User: The target is Arabidopsis thaliana LPXK, a probable mitochondrial tetraacyldisaccharide 4'-kinase.

Target sequence: IASSLYGVALQIRRSLYRYSLLQKHRLPVPVISVGNLSWGGNGKTPMVEYISQFLVDSGLTPLILTRGYAGGDEVKMLERHLRGGPVKIGVGANRAATAALFLDKYGCVDSSSLRSFFDLHERAQVWTISEKIGCIILDDGMQHWSLSRDLEIVMLNGLNPWGNGHLMPHGPLREPLLALERADVAVVHHVDLITKQSLRDIENMIQGFKKSIPIFYSKMVPKYLFDVKNARSHVALEALRCASVLCVSAIGSADAFVKSIEMTGAHYVDRLDFSDHHLFEAEDVETMSRRAKGLEHKSNCKPIIVVTEKDYDRDPEILKCLDSYTVLVLCSELQITPILETDVDSFNYTLMKALAAKFYVSS

Starting nanobody, numbered sequentially: QVQLVESGGGVVQPGRSLRLSCAASGFTFSSYAMGWYRQAPGKQRELVASISSGGSTINYADSVKGRFTISRDNSKNTMYLQMNSLKPEDTAVYYCARVEVYETSGYYEVFDYWGQGTQVTVSS

Modelled complex:
């Protein structure tokens, strides 16, 4: 019943926007929305980071807009990764108001410069001086309908794209699958962890709702680790080769995390899964220690405890209490993955073409 | 209706401590960053401290760093300001405020709702 009421509310909201009874705000810079249809493990935040870094490398300063959910662990991770660079991260419940305030404070790149940048890919006019905001990225923006966007990217978890097929609260869907009609691009995440048949089934379902939609593929690629006691450390992934590893996580995609560790060549891999968003407490640290002792006995090697970035960012200090063991944080990046003959640069090109269209009226 | 109610103010001698509380209602407290402002007689209102929705980002005015500690308890919908080593210059009305917008760097914040304030007086 609650899911049916939620579905009706979504339909009413959709109709109000469709018939122009609610206004959308338009912004003077390109707007990219990165969102999902379901909760959990979709690669949304890594994609926001990927796009922001691509824009920085291209000479534009992005502004990321997010609500900052309770706990704020995804905002903490983005901030930690992007610290020291030009990216601005604005947090507020009203994305349009947040955008306006940041554009007033930092300025925006003028429309003629943006047109030249996106149309001709001329980086020279922005590469030396662009501290002004040149693009806005809506983190988790698909359900935020009051802001006009120039590109709607929808992330799908390849391991569990539809959940049980039901809307919240009965299932994990935030909108009916028909909402794929609003997407300009779909990205299937974790494609390295699913079969080719599963991938074809997902593609067919997406295309059933929007035949011509471009579909891209992504995965998380481990890059390095750092020690919780020295966050500036960089430990090569090879440190896990032939090691005994205890994977500890409180995330929605624990299976993907454990598979990533198994692929490093670890000899023994054990896991301790907590519920998504669980805050570690002293009792949990004791449980981790006991589990590590058990693994040490079985393997005759002192294990390394590995956690996710999300779990670290929730409470970096609690993990330092594991004095007897090395505790490392696995740092991964999203990578656009060619499946067969797909050109990796095709995704970046699609982004630029879609954003360039903002500056041309069809005639 | 958003309500912010400050408490814990009073008259204290220099060098002493006070703890201010801000009880919040009418909104999802855990979704918003919060801050403390103060206004001394004849002066403009100034930021004292701010804290993100999850408590991970905290900012202090230079004049209070090392002496004041901001915290929050999202389960009780309450924000706190522990004020140690109080000086006569800290005499002001202290206001609880809700952050509408912030930058993660901590150098840009906009507030939309304010409490009525609580008086703190530091004198011998």
């Amino acid at each position: 019943i609650a899911s049916s009421l939620y579905g009706v509310a979504l339909q009413i909201r959709r109709s109000l926007y469709r018939y122009s009874l609610l206004q959308k705000h338009r912004l003077p810079v390109p707007v990219i929305s990165v969102g999902n249809l379901s909760w959990g493990g979709n690669g949304k935040t890594p994609m926001v980071e990927y796009i922001s870094q691509f824009l920085v490398d291209s000479g534009l300063t992005p502004l990321i807009l997010t609500r900052g959910y309770a706990g704020g662990d995804e905002v903490k991770m983005l901030e930690r990764h992007l610290r020291g660079g030009p990216v601005k991260i604005g947090v507020g419940a009203n994305r349009a108001a947040t955008a306006a305030l940041f554009l007033d404070k930092y300025g925006c790149v003028d429309s003629s410069s943006l047109r030249s940048f996106f149309d001709l890919h001329e980086r020279a006019q922005v590469w030396t001086i662009s501290e002004k905001i040149g693009c806005i990225i809506l983190d988790d923006g698909m359900q935020h309908w009051s802001l006009s966007r120039d590109l709607e990217i929808v992330m799908l978890n390849g391991l569990n794209p539809w959940g049980n097929g039901h809307l919240m609260p009965h299932g994990p869907l935030r909108e009916p699958l028909l909402a794929l009609e609003r997407a300009d691009v779909a990205v299937v995440h974790h494609v390295d962890l699913i079969t080719k048949q599963s991938l074809r089934d997902i593609e067919n379902m997406i295309q059933g709702f929007k035949k011509s939609i471009p579909i891209f593929y992504s995965k998380m690629v481990p890059k390095y680790l750092f020690d919780v006691k020295n966050a500036r450390s960089h430990v090569a992934l090879e440190a896990l080769r032939c090691a005994s590893v205890l994977c500890v996580s409180a995330i929605g995609s624990a299976d993907a995390f454990v598979k990533s560790i198994e692929m490093t060549g670890a000899h023994y891999v054990d896991r301790l899964d907590f519920s998504d968003h669980h805050l570690f407490e002293a009792e949990d640290v004791e449980t981790m220690s006991r589990r590590a002792k058990g693994l040490e006995h079985k393997s005759n090697c002192k294990p390394i405890i590995v956690v996710t970035e999300k779990d670290y960012d929730r409470d970096p200090e609690i993990l330092k209490c594991l004095d007897s063991y090395t505790v490392l944080v696995l740092c991964s990046e999203l990578q656009i993955t060619p499946i067969l003959e797909t050109d990796v640069d095709s995704f970046n090109y699609t982004l630029m073409k879609a954003l360039a269209a903002k500056f041309y009226v069809s005639s | 209706q958003v309500q912010l109610v400050e408490s814990g103010g009073g008259v204290v001698q220099p060098g002493r401590s006070l703890r201010l509380s801000c009880a919040a209602s009418g909104f999802t407290f855990s979704s918003y960053a919060m801050g403390w402002y103060r206004q001394a007689p004849g002066k403009q209102r100034e930021l004292v401290a701010s804290i993100s929705s999850g408590g991970s980002t905290i900012n202090y005015a230079d004049s209070v760093k090392g002496r004041f500690t901001i915290s929050r308890d999202n389960s009780k919908n309450t924000m706190y300001l522990q004020m140690n080593s109080l000086k006569p210059e800290d005499t002001a009305v202290y206001y609880c405020a809700r952050v509408e917008v912030y930058e993660t760097s901590g150098y840009y914040e906009v507030f939309d709702y304010w409490g009525q304030g609580t008086q703190v007086t530091v004198s011998s």

All structures and effects on binding are computed rather than measured.

What affinity change is expected from the binder substitutions serine 30 to aspartate and serine 31 to aspartate?

Expert: None to speak of, so the starting design remains the incumbent. Asp31 gains a salt bridge to target Arg67, while position 30 still has no stable contact. The new charge pair brings no evident net benefit.

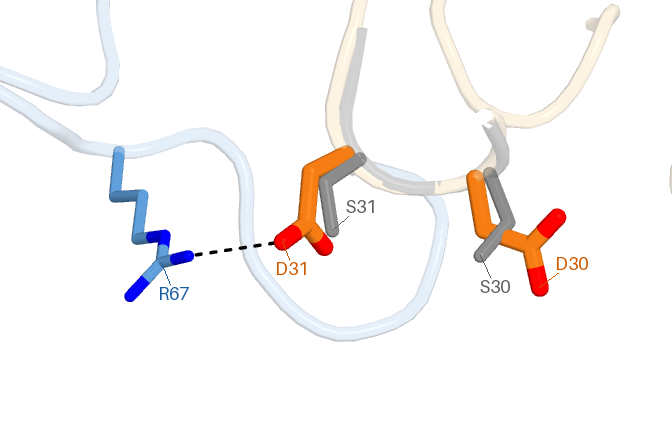
Serines 30 and 31 to aspartate near target Arg67, with old side chains gray, new ones orange and target residues blue. Only one of the repeated predictions is pictured each time, with dashes for its possible hydrogen bonds; a bond that most other predictions lack is treated as absent in the text.

User: Is my colleague right that valine 101 to isoleucine, glutamate 103 to aspartate and threonine 104 to serine together weaken binding?

Expert: No, predicted binding is comparable, and the incumbent stays. The original residues touch target Glu79, Ile89, Thr98, Leu101, Phe102 and Tyr106. The variant cannot be placed reliably, so contacts cannot explain the tie.

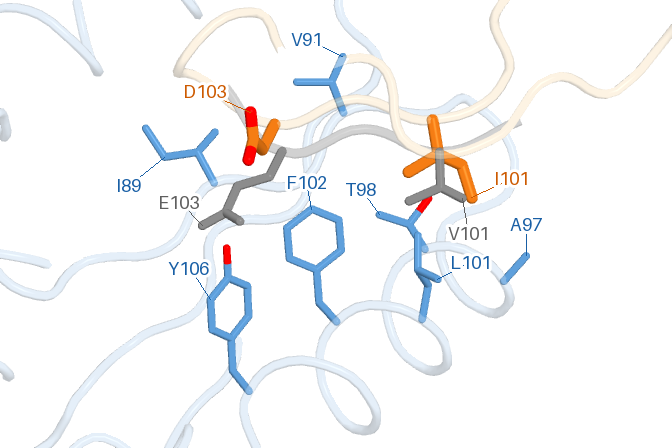
Valine 101 to isoleucine and glutamate 103 to aspartate, near target Leu101, Phe102 and Tyr106.

User: Do glutamate 100 to glutamine and tyrosine 107 to lysine make a stronger or weaker binder?

Expert: A far stronger one, as modelled, and it becomes the incumbent. Glu100 only grazed the target, whereas Gln100 rests against target Leu101. Lys107 brushes target Lys105 and Tyr106, where tyrosine had no lasting contact. Removing a negative charge beside a hydrophobic patch may help, but neither substitution is tested alone.

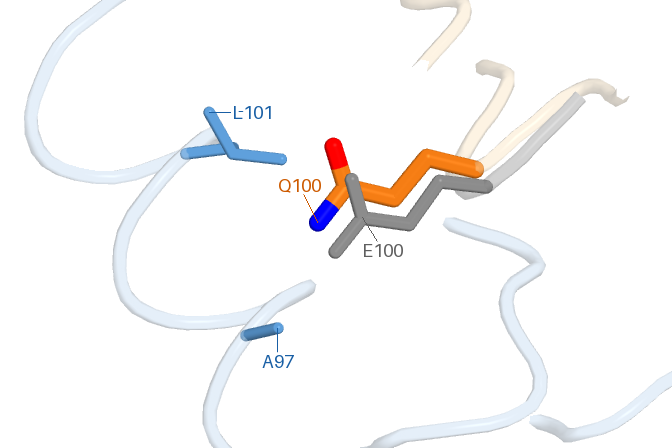
Glutamate 100 to glutamine, beside target Ala97 and Leu101.

User: Classify serine 53 to tyrosine, glutamine 100 to glutamate and lysine 107 to tyrosine: affinity-enhancing, affinity-reducing or neutral?

Expert: Sharply affinity-reducing in the prediction, so the incumbent holds. No reliable pose emerges. This round undoes the previous gain, so Tyr53, replacing a serine that skimmed target Gly68, cannot be singled out.

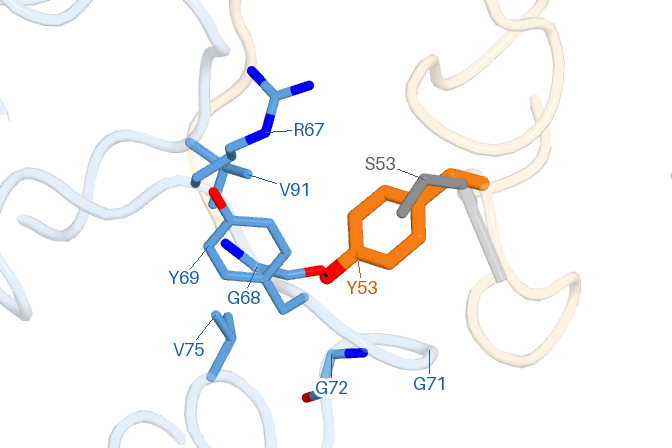
Serine 53 to tyrosine, near target Arg67, Gly68 and Tyr69.

User: Do serine 31 to aspartate, serine 56 to aspartate and valine 99 to phenylalanine affect binding at all?

Expert: Yes, they weaken predicted binding and are dropped. Asp31 pairs with target Arg67, and Asp56 adds a hydrogen bond to target Gly72's backbone. However, binder Tyr108 loses its bond to target Leu101's backbone. Phe99 has no stable target contact, though its bulk might shift the binding loop.

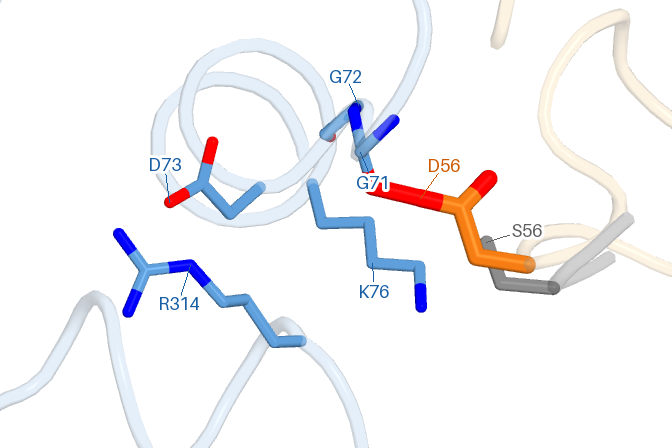
Serine 56 to aspartate, near target Gly71, Gly72 and Lys76.

User: What affinity change is expected from serine 56 to aspartate, threonine 57 to tryptophan and tyrosine 102 to tryptophan?

Expert: A predicted increase, making this the incumbent. Thr57 hardly reached target Lys76, whereas Trp57 lies against Val75, Lys76 and Glu79. Ser56 bonded to target Lys76; Asp56 bonds to both it and Gly72. Trp102 keeps tyrosine's backbone pairing with target Val91. Broader contact may explain the gain, but the substitutions share the credit.

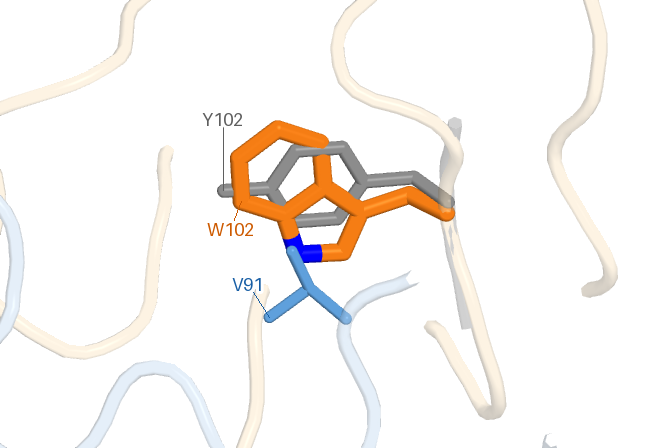
Tyrosine 102 to tryptophan, beside target Val91.

User: My colleague expects poorer binding from serine 31 to aspartate, tryptophan 57 to tyrosine and glutamine 100 to arginine. Do you agree?

Expert: Yes, computed binding is far weaker, and the incumbent stays. Tyr57 retains only target Glu79, Arg100 merely grazes target Leu101 and its surroundings, and Asp31 finds no stable partner. Binder Tyr32 also leaves target Ala93. Lost packing plausibly outweighs a new salt bridge from Asp56 to target Lys76.

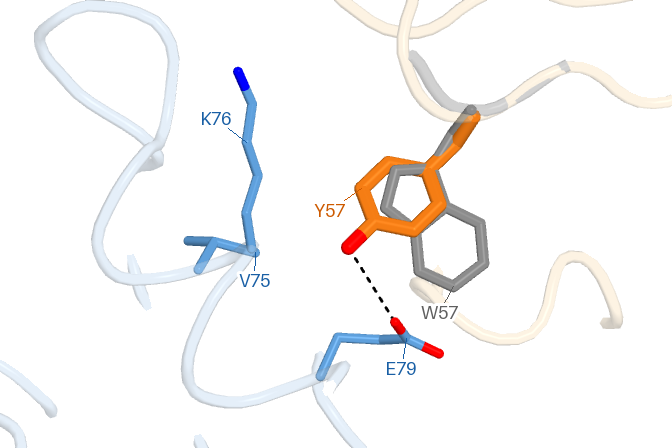
Tryptophan 57 to tyrosine, near target Val75, Lys76 and Glu79.

User: Stronger or weaker with serine 31 to aspartate, serine 50 to leucine and glutamate 109 to arginine?

Expert: Neither; predicted binding is equivalent, so none is kept. Asp31 again bridges to target Arg67, while positions 50 and 109 have no stable target contact before or after.

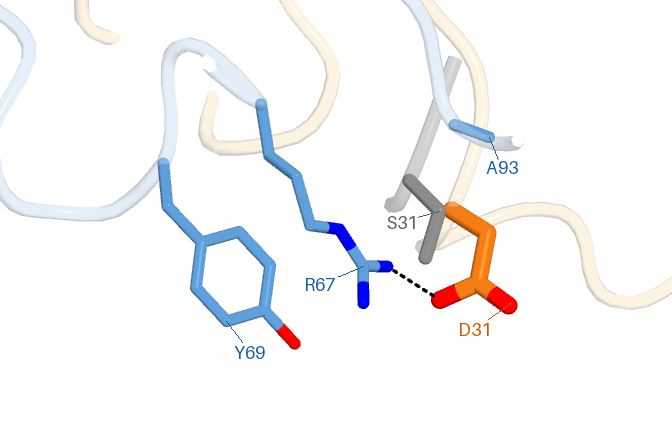
Serine 31 to aspartate, near target Arg67, Tyr69 and Ala93.

User: How would you classify serine 31 to aspartate, serine 50 to phenylalanine and glutamine 100 to lysine?

Expert: Neutral, as modelled, leaving the incumbent unchanged. Lys100 meets target Leu101 as glutamine did, perhaps through its hydrocarbon stem. Asp31 only brushes the target, and Phe50 does not engage it. Some contacts elsewhere slip without evident cost.

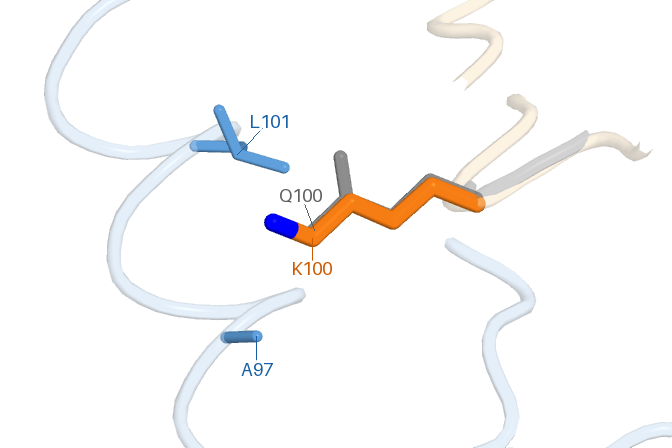
Glutamine 100 to lysine, beside target Ala97 and Leu101.

User: Does aspartate 56 to valine do anything to binding?

Expert: Yes, it lowers predicted affinity, so Asp56 stays. Valine touches target Gly71 and keeps the backbone bond to Lys76, but loses the hydrogen bond to Gly72. This site may prefer a polar side chain.

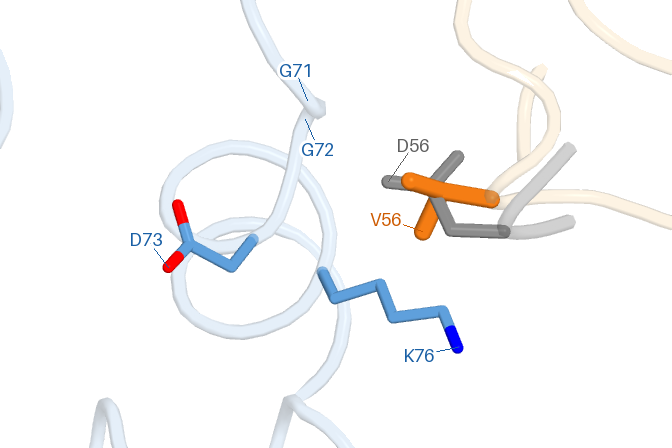
Aspartate 56 to valine, near target Gly71, Gly72 and Lys76.

User: What change is expected from serine 31 to glutamate, serine 50 to phenylalanine and isoleucine 58 to threonine?

Expert: A slight increase in predicted affinity, and all three join the incumbent. Ser31 skimmed target Ala93; Glu31 forms a salt bridge with target Arg67. Positions 50 and 58 still lack stable contacts. Aspartate made that bridge in rounds without gains, so the cause is uncertain.

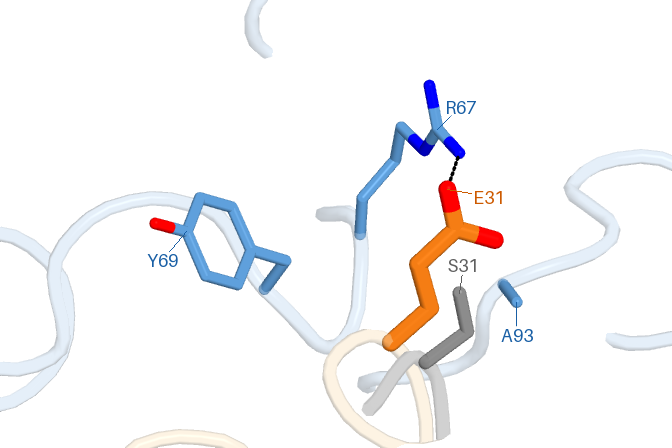
Serine 31 to glutamate, near target Arg67, Tyr69 and Ala93.

User: Do serine 53 to valine and aspartate 56 to leucine impair binding, as my colleague suspects?

Expert: Yes, the prediction agrees, and both are dropped. Val53 loses serine's hydrogen bond to target Gly68's backbone. Leu56 adds contacts with target Gly71, Asp73 and Leu279, but binder Tyr108 stops packing against target Leu101. Hydrophobic side chains may suit this glycine-rich stretch poorly.

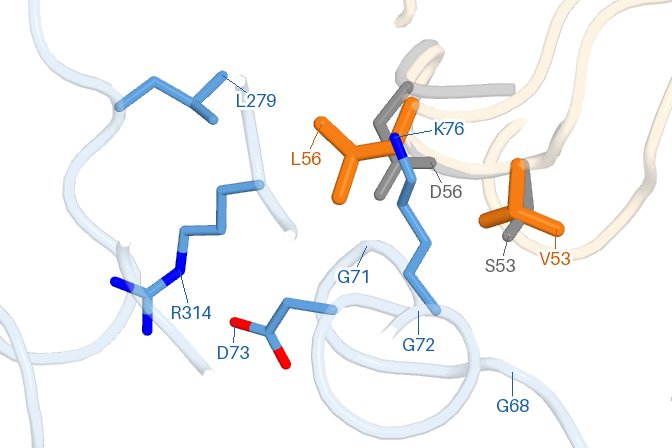
Serine 53 to valine and aspartate 56 to leucine, near target Gly68, Gly71 and Lys76.

User: Stronger or weaker with glycine 35 to alanine, glutamine 100 to lysine and glutamate 109 to arginine?

Expert: Neither, by the prediction, so the incumbent holds. Lys100 again preserves the contact with target Leu101, and positions 35 and 109 remain unengaged.

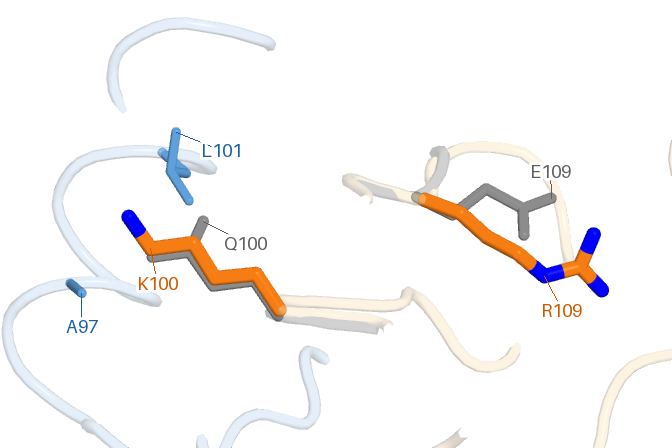
Glutamine 100 to lysine and glutamate 109 to arginine, with target Ala97 and Leu101.

User: Is tryptophan 57 to valine affinity-enhancing, affinity-reducing or neutral?

Expert: Neutral, as computed, and Trp57 stays. Valine keeps target Lys76 but gives up Val75 and Glu79. The large ring thus seems dispensable, which cautions against attributing the earlier gain or loss to position 57 alone.

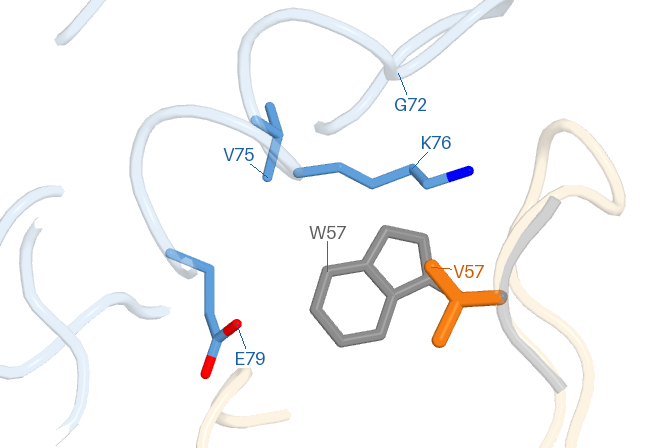
Tryptophan 57 to valine, near target Val75, Lys76 and Glu79.

User: Which design is best overall, and what does this target want?

Expert: The incumbent, predicted to bind far better than the start, is: QVQLVESGGGVVQPGRSLRLSCAASGFTFSEYAMGWYRQAPGKQRELVAFISSGGDWTNYADSVKGRFTISRDNSKNTMYLQMNSLKPEDTAVYYCARVQVWETSGKYEVFDYWGQGTQVTVSS

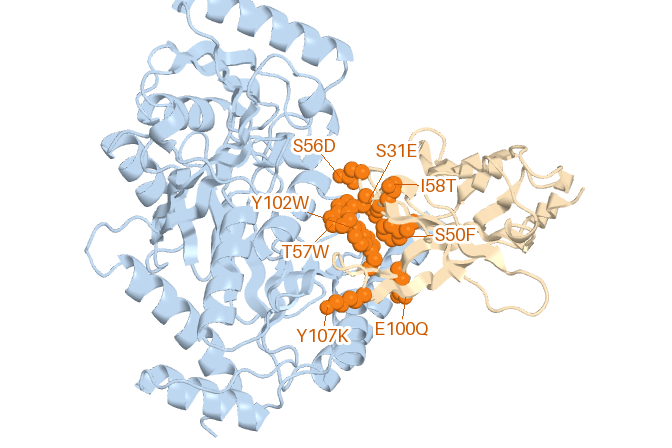
The final complex, with the target pale blue, the binder pale orange and side chains differing from the start as orange spheres.

The predictions favor a CDR3 loop that pairs with a target strand and covers the adjoining helix. Binder Trp102 and Thr104 make backbone bonds to target Val91 and Ile89. Hydrophobic Val101 and aromatic Tyr108 cover target Leu101 and Phe102, while Glu103 hydrogen-bonds to target Tyr106. At binder position 100, glutamine or lysine reaches target Leu101, and the largest gain comes with Gln100 and Lys107 together.

In CDR2, they favor small, polar Ser53 by target Gly68 and Asp56 by target Lys76, while position 57 accepts tryptophan or valine. In CDR1, Tyr32 rests on target Ala93 and Glu31 pairs with target Arg67, though that bridge offers little clear benefit.

They disfavor hydrophobic replacements at binder position 56 and, less certainly because other substitutions came with them, larger residues at 53, phenylalanine at 99, and glutamate or arginine at 100.